Student: The target is a DUF3990 domain-containing protein from Streptococcus, or possibly one domain of it.

Target sequence: MKLYHYSTFENFPSIQKEGLKIGSDGFVYLAESHELARAFAYFYGLQAYALFEVDIEPNEISESTDHNAEYFKGLTQKTSAKCYISEHNIPADRVKFIDMFWV

Starting nanobody, numbered sequentially along the chain: QVQLVESGGGSVQAGGSLRLSCAASGYTDNDYVVAWFRQAPGKGDERVAVISTSTGSTNYADSVKGRFTISQDNAKNTVYLQMNSLKPEDTALYYCASAKYYTGGPPDINWGQGTQVTVSS

Computed backbone of the complex, before any changes:
Amino acid sequence: MKLYHYSTFENFPSIQKEGLKIGSDGFVYLAESHELARAFAYFYGLQAYALFEVDIEPNEISESTDHNAEYFKGLTQKTSAKCYISEHNIPADRVKFIDMFWV
Amino acid sequence: QVQLVESGGGSVQAGGSLRLSCAASGYTDNDYVVAWFRQAPGKGDERVAVISTSTGSTNYADSVKGRFTISQDNAKNTVYLQMNSLKPEDTALYYCASAKYYTGGPPDINWGQGTQVTVSS
């Protein structure tokens, strides 16, 4: 399945070479849509960020419920705002750069 | 547990100024963002301004650029919104929100209760 991840430009070379690494909380976060990933970046006020598409299997991830789904449904104008976590690093060959965004 | 308390709201005539404060408790590091939102009657929420407490980087809605300034005092864990050249359309419930930043993560938003700003012509 296809999920989405945003990151800062400082991380772009590392992501291209090594893929997505679990953070200090033990997770890689994946949004169900590129609109949702961009909405997360918007809330944080990121002036510039990169967007990635991640190819992953449903048995490799779990649904996260820590975010405010109702707020993000409104912001993205969608009926769903699901976020997922991986407890493992995602290798670079499963991560595709989509685009860069500036404010 | 994170708690946010807003203050500084009130009534002011058009062209006037107000300064809102958002006092945060429960954070141990400067690794979170604080945003100001507003909700006018019959309208959706608008993110007015946001600041990163770690970098000081800011972002503003176009409707307030040049009139509003977000700032922080990390010694007090407090974020301010200086509102100048106020207009009647700035009348709203203003509330702050915060979330710890995780690379690529969803914001787990903590909402404040809000402080009313009323701008009369």

Tutor: All the structures and binding effects here come from computer prediction, not from laboratory measurement.

Student: What does Y101I/P106V/I109T do to binding?

Tutor: It is predicted to weaken binding sharply. In the starting binder's CDR3 loop, Tyr101 rests on the target's Tyr44, Pro106 nestles among Tyr29, Phe40, His67 and Cys83, and Ile109 lies against Phe43, Asn68, Tyr71 and Phe72. The variant has no reliable placement, so its contacts are unknown. The start remains our baseline, the design that swaps are made in and judged against.

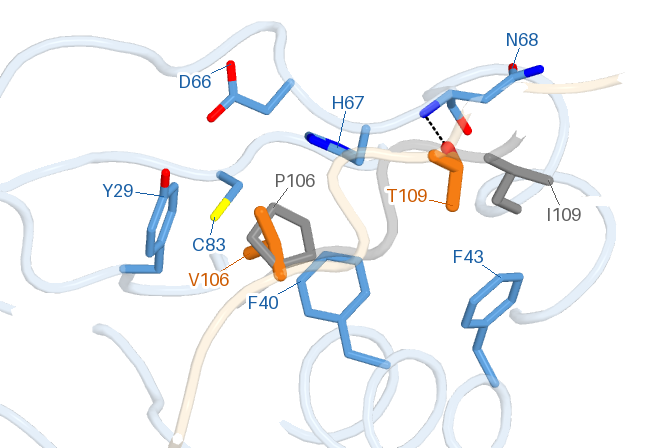
P106V and I109T near target Phe40, Phe43 and His67, with old side chains gray, new ones orange and target residues blue. The close-ups each come from a single predicted structure, whose polar contacts are dashed; some don't hold up in repeat predictions, and the text doesn't count them.

Student: Say we engineered S57T/A99P/G105N into the binder. Gain, loss, or no real change?

Tutor: A large predicted loss, again without a trustworthy pose. Binder Ser57, in CDR2, only grazes the target, but Ala99 sits on target Phe43 and Gly105's backbone hydrogen-bonds to target Tyr6. Introducing proline and removing glycine both restrict a backbone, which may distort CDR3.

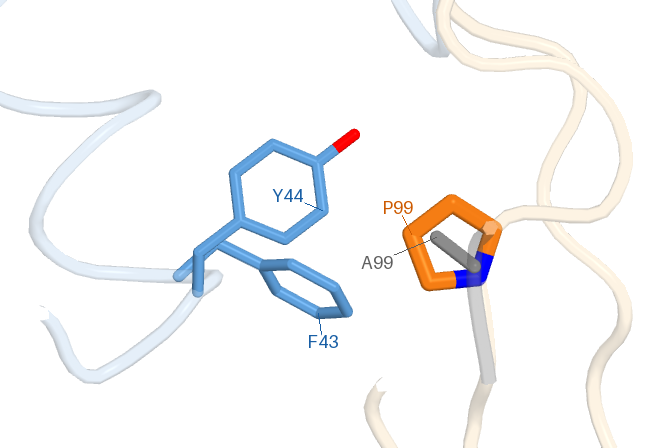
A99P, overlaid on the earlier design's pose, beside target Phe43 and Tyr44.

Student: Gain, loss or no change from V50T/I109V?

Tutor: A loss, in the model. In CDR2, Thr50 settles against target Gly45, which valine only brushed. Val109 keeps target Phe43 but loses isoleucine's contacts with Asn68, Tyr71 and Phe72. Being a carbon shorter, it probably covers that aromatic patch less well.

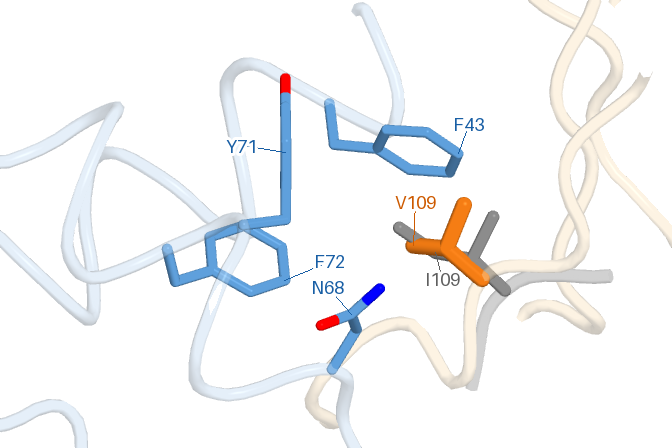
I109V with target Phe43, Asn68, Tyr71 and Phe72.

Student: What does N30S/Y102R do to binding?

Tutor: It strengthens predicted binding, and this becomes the baseline. Binder position 30, in CDR1, makes no lasting contact either way. Tyr102 leaned on target Asp25, whereas Arg102 forms a salt bridge with Asp66, lies against Tyr29 and makes a backbone hydrogen bond to Tyr44. A positive charge in this acidic neighbourhood is the likely benefit, although binder Ile109 loses its hydrogen bond to target Asn68.

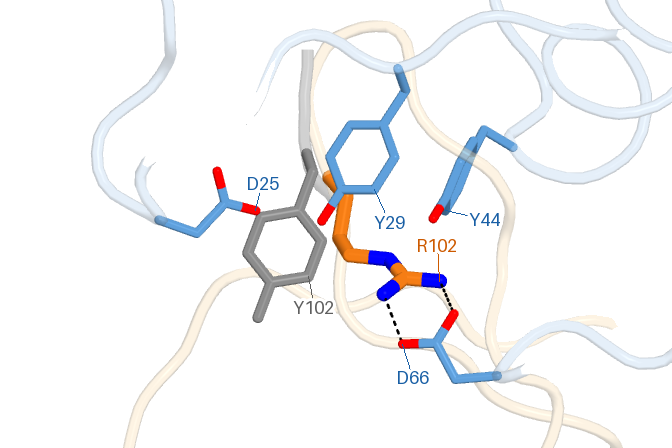
Y102R among target Asp25, Tyr29, Tyr44 and Asp66.

Student: Suppose we put in R102K/G104R/G105N. Gain, loss, or no real change?

Tutor: A large predicted loss, with no dependable pose. Lysine keeps the charge at binder position 102 but lacks arginine's flat, hydrogen-bonding tip. The neighbouring glycines, beside target Tyr6, both acquire side chains, so crowding or backbone strain could equally be responsible.

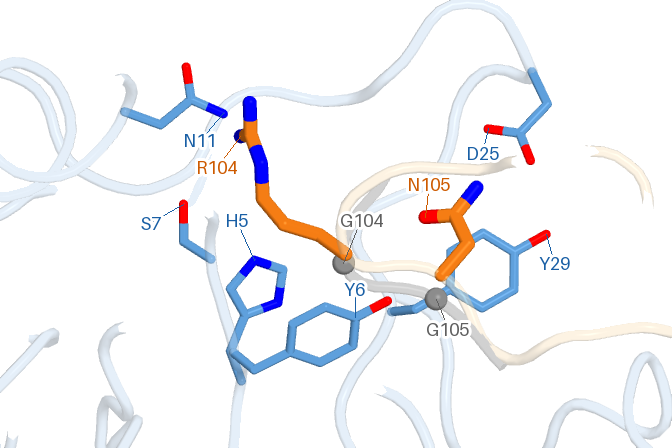
G104R and G105N near target His5, Tyr6 and Tyr29.

Student: Gain, loss or no change from G104W/P107F?

Tutor: A heavy loss is predicted, and the binder's position becomes uncertain. Its Gly104 only skims target His5, Tyr6 and Tyr29, while Pro107 fits among Phe40, Phe43, Tyr44 and Phe72. Aromatic partners might seem suitable there, but large rings may not fit where a compact proline does.

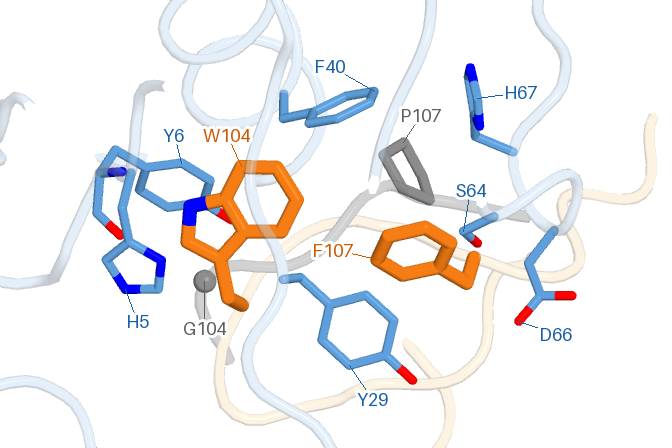
G104W and P107F with target Tyr6, Tyr29, Phe40 and His67.

Student: What does Y101N/T103E/P106A do to binding?

Tutor: It improves predicted binding, so all three swaps join the baseline. Binder Asn101 only brushes target Tyr44, where tyrosine packed, and Glu103 has no steady partner. Ala106 keeps target Phe40, His67 and Cys83 but gives up proline's contacts with Tyr29 and Tyr44.

Student: How can less contact help?

Tutor: Perhaps the binder settles differently. Its Arg102 trades the hydrogen bond to target Tyr44 for one to Tyr29, and now pairs with both Asp25 and Asp66. Binder Arg47 bonds to the backbone of target Tyr42, and binder Asn59 meets target Gly45. No single swap can be credited.

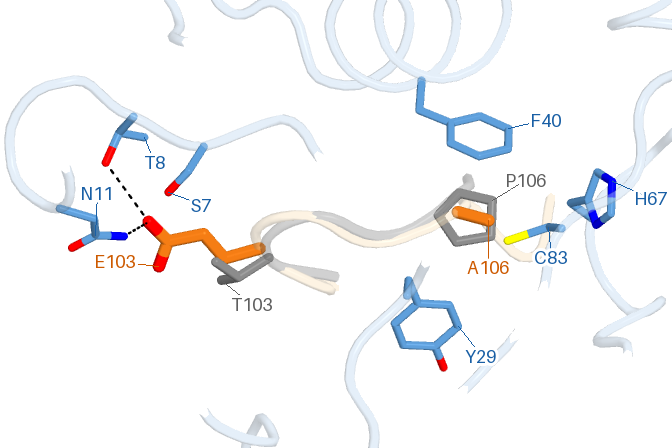
P106A and T103E near target Asn11, Tyr29, Phe40, His67 and Cys83.

Student: Say we engineered A97R/G104L/D108H. Gain, loss, or no real change?

Tutor: A large predicted loss, despite new contacts. Binder Leu104 reaches target Tyr6 and Ser7. His108 hydrogen-bonds to the backbone of target Asp66, removing the like-charge pairing that Asp108 had with it. Arg97 still touches target Phe43, but brings bulk and charge to a nonpolar spot. That may displace the binder, whose Arg47 bond to Tyr42 and Asn59 contact with Gly45 disappear.

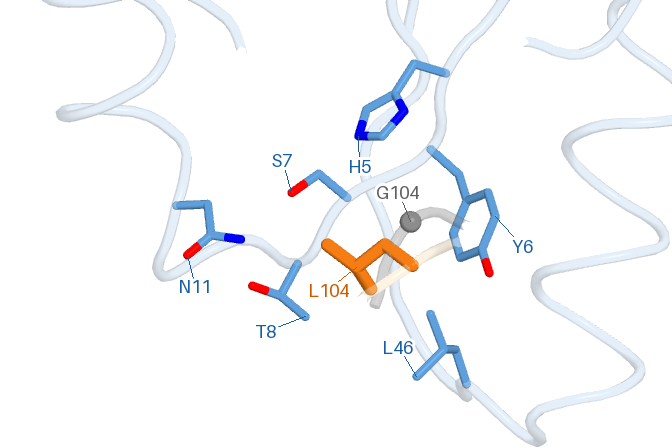
G104L beside target His5, Tyr6 and Ser7.

Student: Gain, loss or no change from R102T/G105S?

Tutor: A steep loss, by prediction. Binder Thr102 hardly reaches the target, giving up the salt bridges to Asp25 and Asp66 and the hold on Tyr29. Ser105 keeps the backbone bond to target Tyr6, touches Tyr29 and hydrogen-bonds to Tyr44. Those additions apparently cannot replace the arginine, and may carry their own cost.

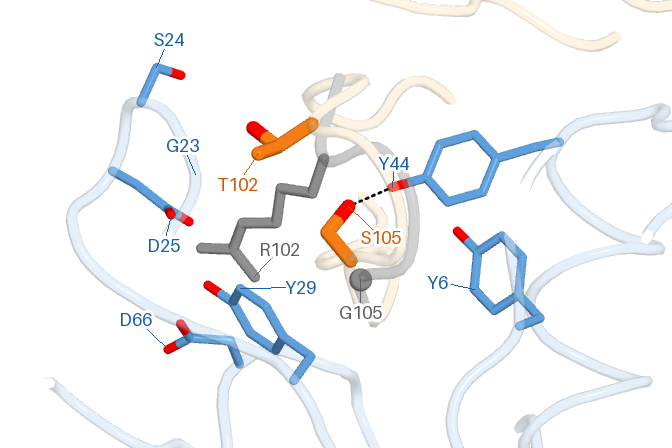
G105S and R102T with target Tyr6, Asp25, Tyr29, Tyr44 and Asp66.

Student: What does N101Y/R102Y do to binding?

Tutor: It weakens predicted binding. Both original binder tyrosines return, Tyr101 packing on target Tyr44 and Tyr102 on Asp25. The salt bridges vanish, along with several contacts elsewhere, including binder Ala106's with target His67. This supports the idea that charge pairing is worth more here than a ring.

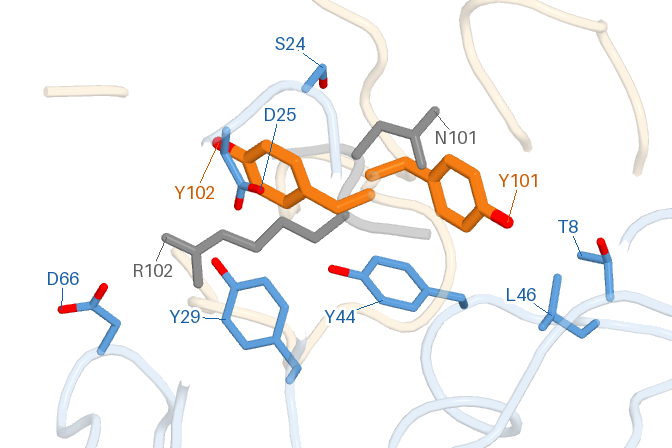
R102Y and N101Y near target Asp25, Tyr29, Tyr44 and Asp66.

Student: Suppose we build in G105A/A106G/P107S. Gain, loss, or no real change?

Tutor: A large computed loss. Binder Ala105 packs on target Tyr29 and Phe40 but drops the Tyr6 bond, and Gly106 only grazes the pocket alanine occupied. Ser107 exchanges proline's aromatic contacts for a backbone bond to target Tyr44. Shrinking positions 106 and 107 probably leaves the nonpolar surface underfilled and the loop floppier.

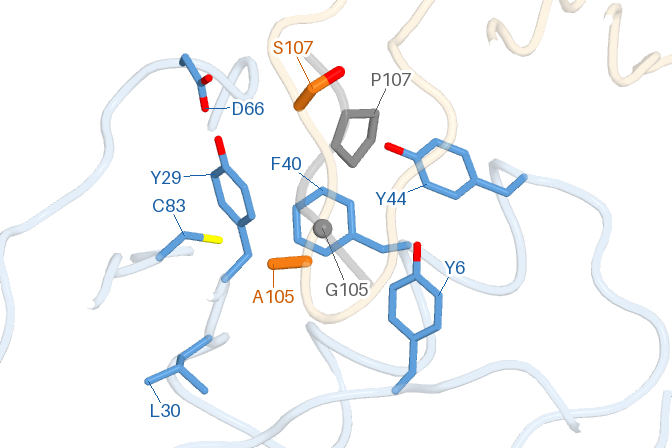
P107S and G105A with target Tyr6, Tyr29, Phe40 and Tyr44.

Student: Gain, loss or no change from V33T/S57R/K100R?

Tutor: A predicted gain, and we carry it forward as the baseline. In the binder, CDR1's Thr33 packs on target Tyr44 as valine did, and Arg100 keeps lysine's backbone bond to it. Ser57 had no stable contact, but Arg57 hydrogen-bonds to the backbone of target Tyr44 and Gly45. Its long reach plausibly explains the gain, though it isn't tested alone. Binder Arg47 loses a bond to target Tyr42.

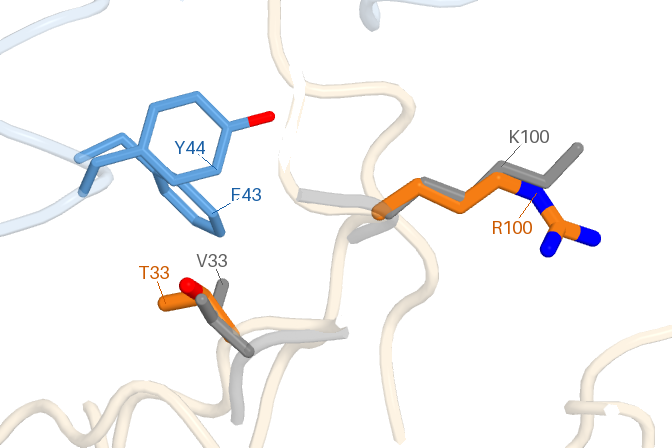
V33T and K100R beside target Phe43 and Tyr44.

Student: What does A97L/D108E/I109Y do to binding?

Tutor: It greatly weakens predicted binding, leaving no credible pose. Binder Ala97 and Ile109 both lie against target Phe43, so enlarging them together may overcrowd that ring. Glu108 also retains the negative charge that sat near target Asp66.

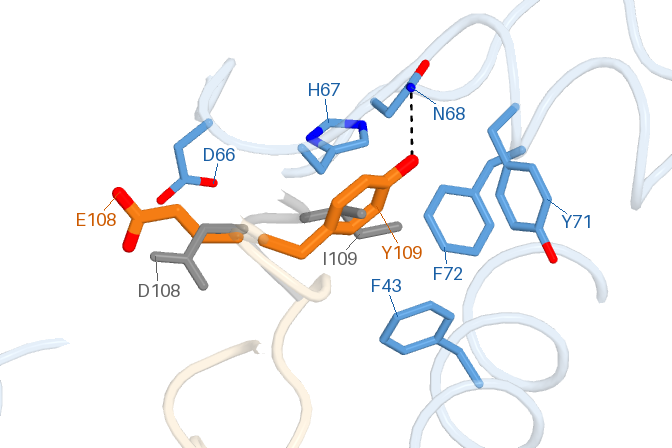
I109Y and D108E near target Phe43, Asp66, Tyr71 and Phe72.

Student: Say we engineered P107I/I109W. Gain, loss, or no real change?

Tutor: A large loss in the prediction. Binder Ile107 leaves proline's aromatic partners and touches target Asp66 instead. Trp109 keeps Phe43 but loses Tyr71 and Phe72, and the binder's framework Trp111 also comes off Tyr71. Both new residues are hydrophobic, so shape seems to matter as well as greasiness.

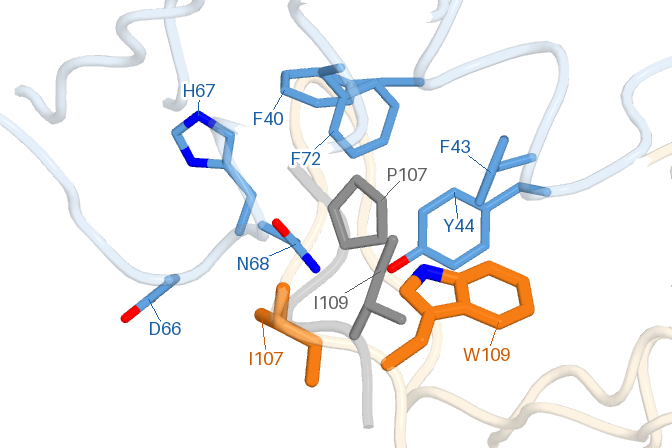
P107I and I109W with target Phe40, Phe43, Asp66 and Phe72.

Student: Gain, loss or no change from P107I/I109V?

Tutor: Another large predicted loss. Binder Ile107 now lies on target Tyr29, with a backbone bond to Tyr44. Val109 keeps Phe43 but shifts from Tyr71 and Phe72 toward His67 and Asp66. Binder Arg102 loses Tyr29 and its Asp66 salt bridge. Valine at 109 featured in a milder loss earlier, on a different baseline, which suggests that replacing Pro107 adds to the damage.

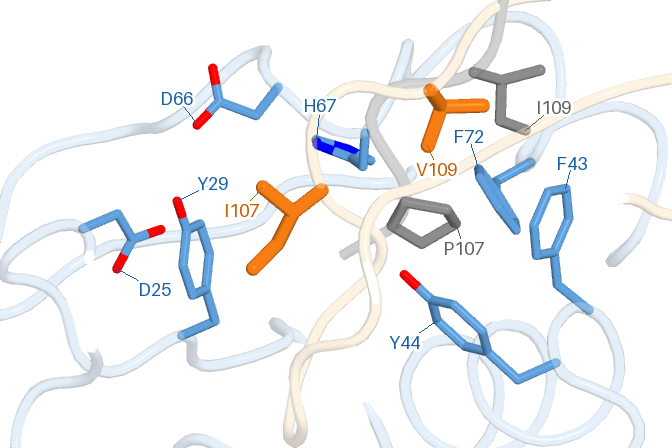
P107I and I109V with target Tyr29, Phe43, Tyr44, His67 and Phe72.

Student: What does R100I/R102Y/P107W do to binding?

Tutor: Predicted binding falls sharply, and no pose is convincing. Binder position 100 bonds to target Tyr44 through its backbone, which isoleucine could in principle preserve. Likelier causes are removing Arg102's charge and putting a bulky tryptophan in Pro107's aromatic niche.

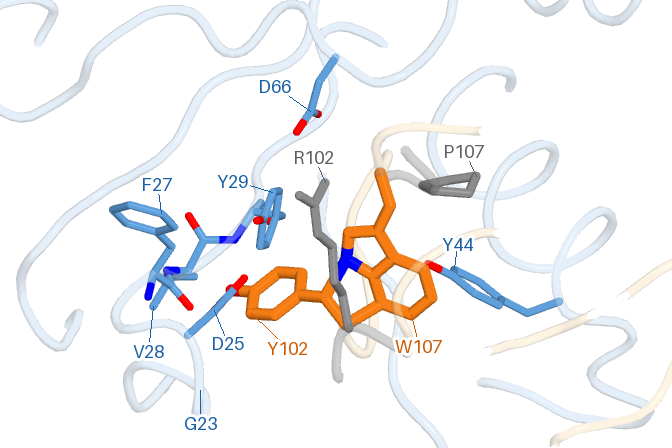
P107W and R102Y, overlaid on the earlier design's pose, near target Asp25, Tyr29, Tyr44 and Asp66.

Student: Suppose we introduce A97S/R102H/A106I. Gain, loss, or no real change?

Tutor: A large modelled loss. Binder Ser97 still touches target Phe43. His102, shorter and mostly uncharged, stays on Tyr29 but forms no salt bridge. Ile106 keeps Phe40 and Cys83 and adds Tyr29, Tyr44 and Asp66, while losing His67. Binder Ile109 slips off target Tyr71, hinting that the extra bulk shifts the loop.

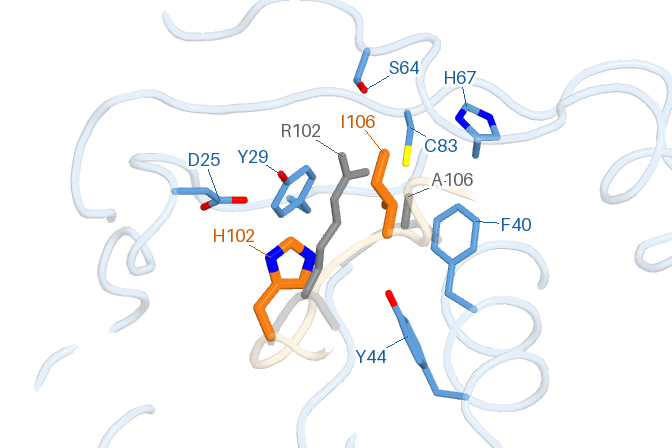
A106I and R102H with target Asp25, Tyr29, Phe40, His67 and Cys83.

Student: Gain, loss or no change from N59V/A106Y?

Tutor: A large loss is predicted. Binder Val59, in CDR2, still touches target Gly45 but cannot make asparagine's hydrogen bond to its backbone. Tyr106 reaches much further than alanine, contacting target Tyr6, Ala31 and Ala37 and bonding to Tyr4's backbone. Yet binder Pro107 loses target Phe43 and Phe72, so the deeper reach may come at its neighbour's expense.

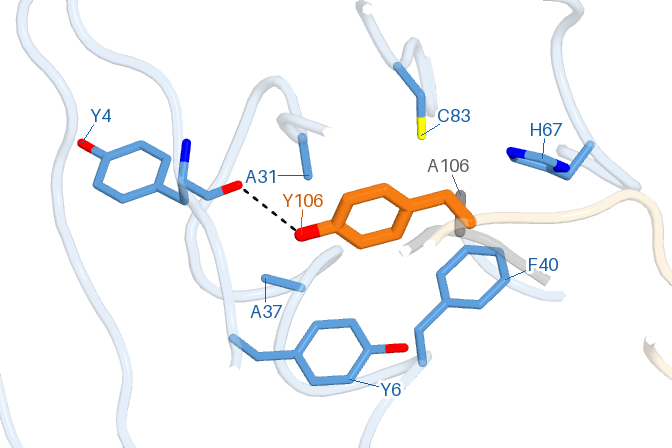
A106Y among target Tyr4, Tyr6, Ala31, Ala37, Phe40 and Cys83.

Student: What does G105Y/A106N do to binding?

Tutor: It weakens predicted binding greatly. Binder Tyr105 keeps the backbone bond to target Tyr6 and adds packing on Tyr29, while polar Asn106 retains only Phe40 of alanine's partners. Binder Arg102 loses target Asp66, and Pro107 loses Phe72. Changes at this bend again seem to unsettle the residues on either side.

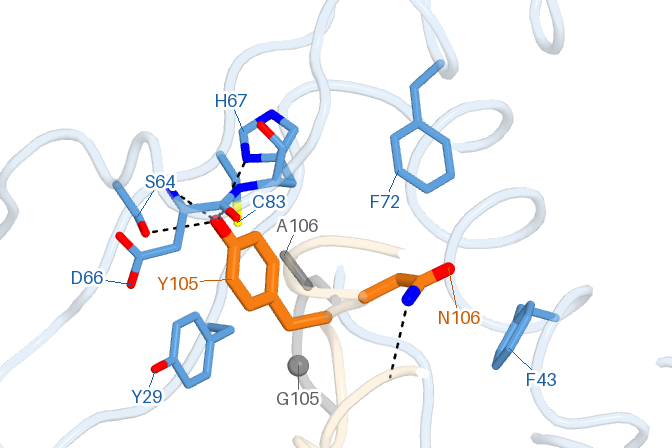
A106N and G105Y with target Tyr29, His67, Phe72 and Cys83.

Student: Which design is best overall?

Tutor: The baseline carrying N30S/V33T/S57R/K100R/Y101N/Y102R/T103E/P106A. It is predicted to bind far better than the start, with a confidently modelled interface.

Final sequence: QVQLVESGGGSVQAGGSLRLSCAASGYTDSDYTVAWFRQAPGKGDERVAVISTSTGRTNYADSVKGRFTISQDNAKNTVYLQMNSLKPEDTALYYCASARNREGGAPDINWGQGTQVTVSS

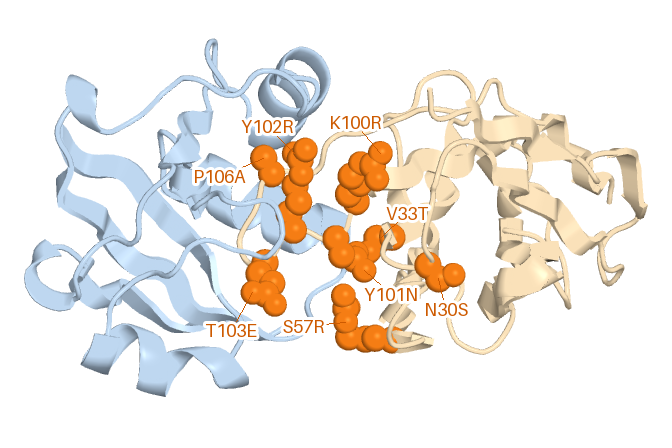
The whole final complex, with the target pale blue, the binder pale orange and side chains that differ from the start as orange spheres.

Student: So what does this target want from a binder?

Tutor: The predictions favor a close nonpolar fit to its aromatic surface. Binder Pro107 sits among target Phe40, Phe43, Tyr44 and Phe72, and Ile109 spans Phe43, Tyr71 and Phe72, supported by framework Phe37 and Trp111. Small alanines at binder positions 97 and 99 suit target Phe43. Position 106 takes something compact, alanine or the original proline, against Phe40, His67 and Cys83.

Around that core, they favor arginine at binder position 102, pairing with target Asp25 and Asp66. They also favor hydrogen-bond donors that reach the target's backbone: Arg47 to Tyr42, Arg57 to Tyr44 and Gly45, and Asn59 to Gly45.

They disfavor replacing binder Pro107, Ile109 or Arg102, adding side chains to Gly104 or Gly105, and making position 106 bulky, polar or glycine. Swaps always come in groups here, so each preference is an inference. Throughout, a new contact seems to be worth little if the binder has to give up its existing fit to make it.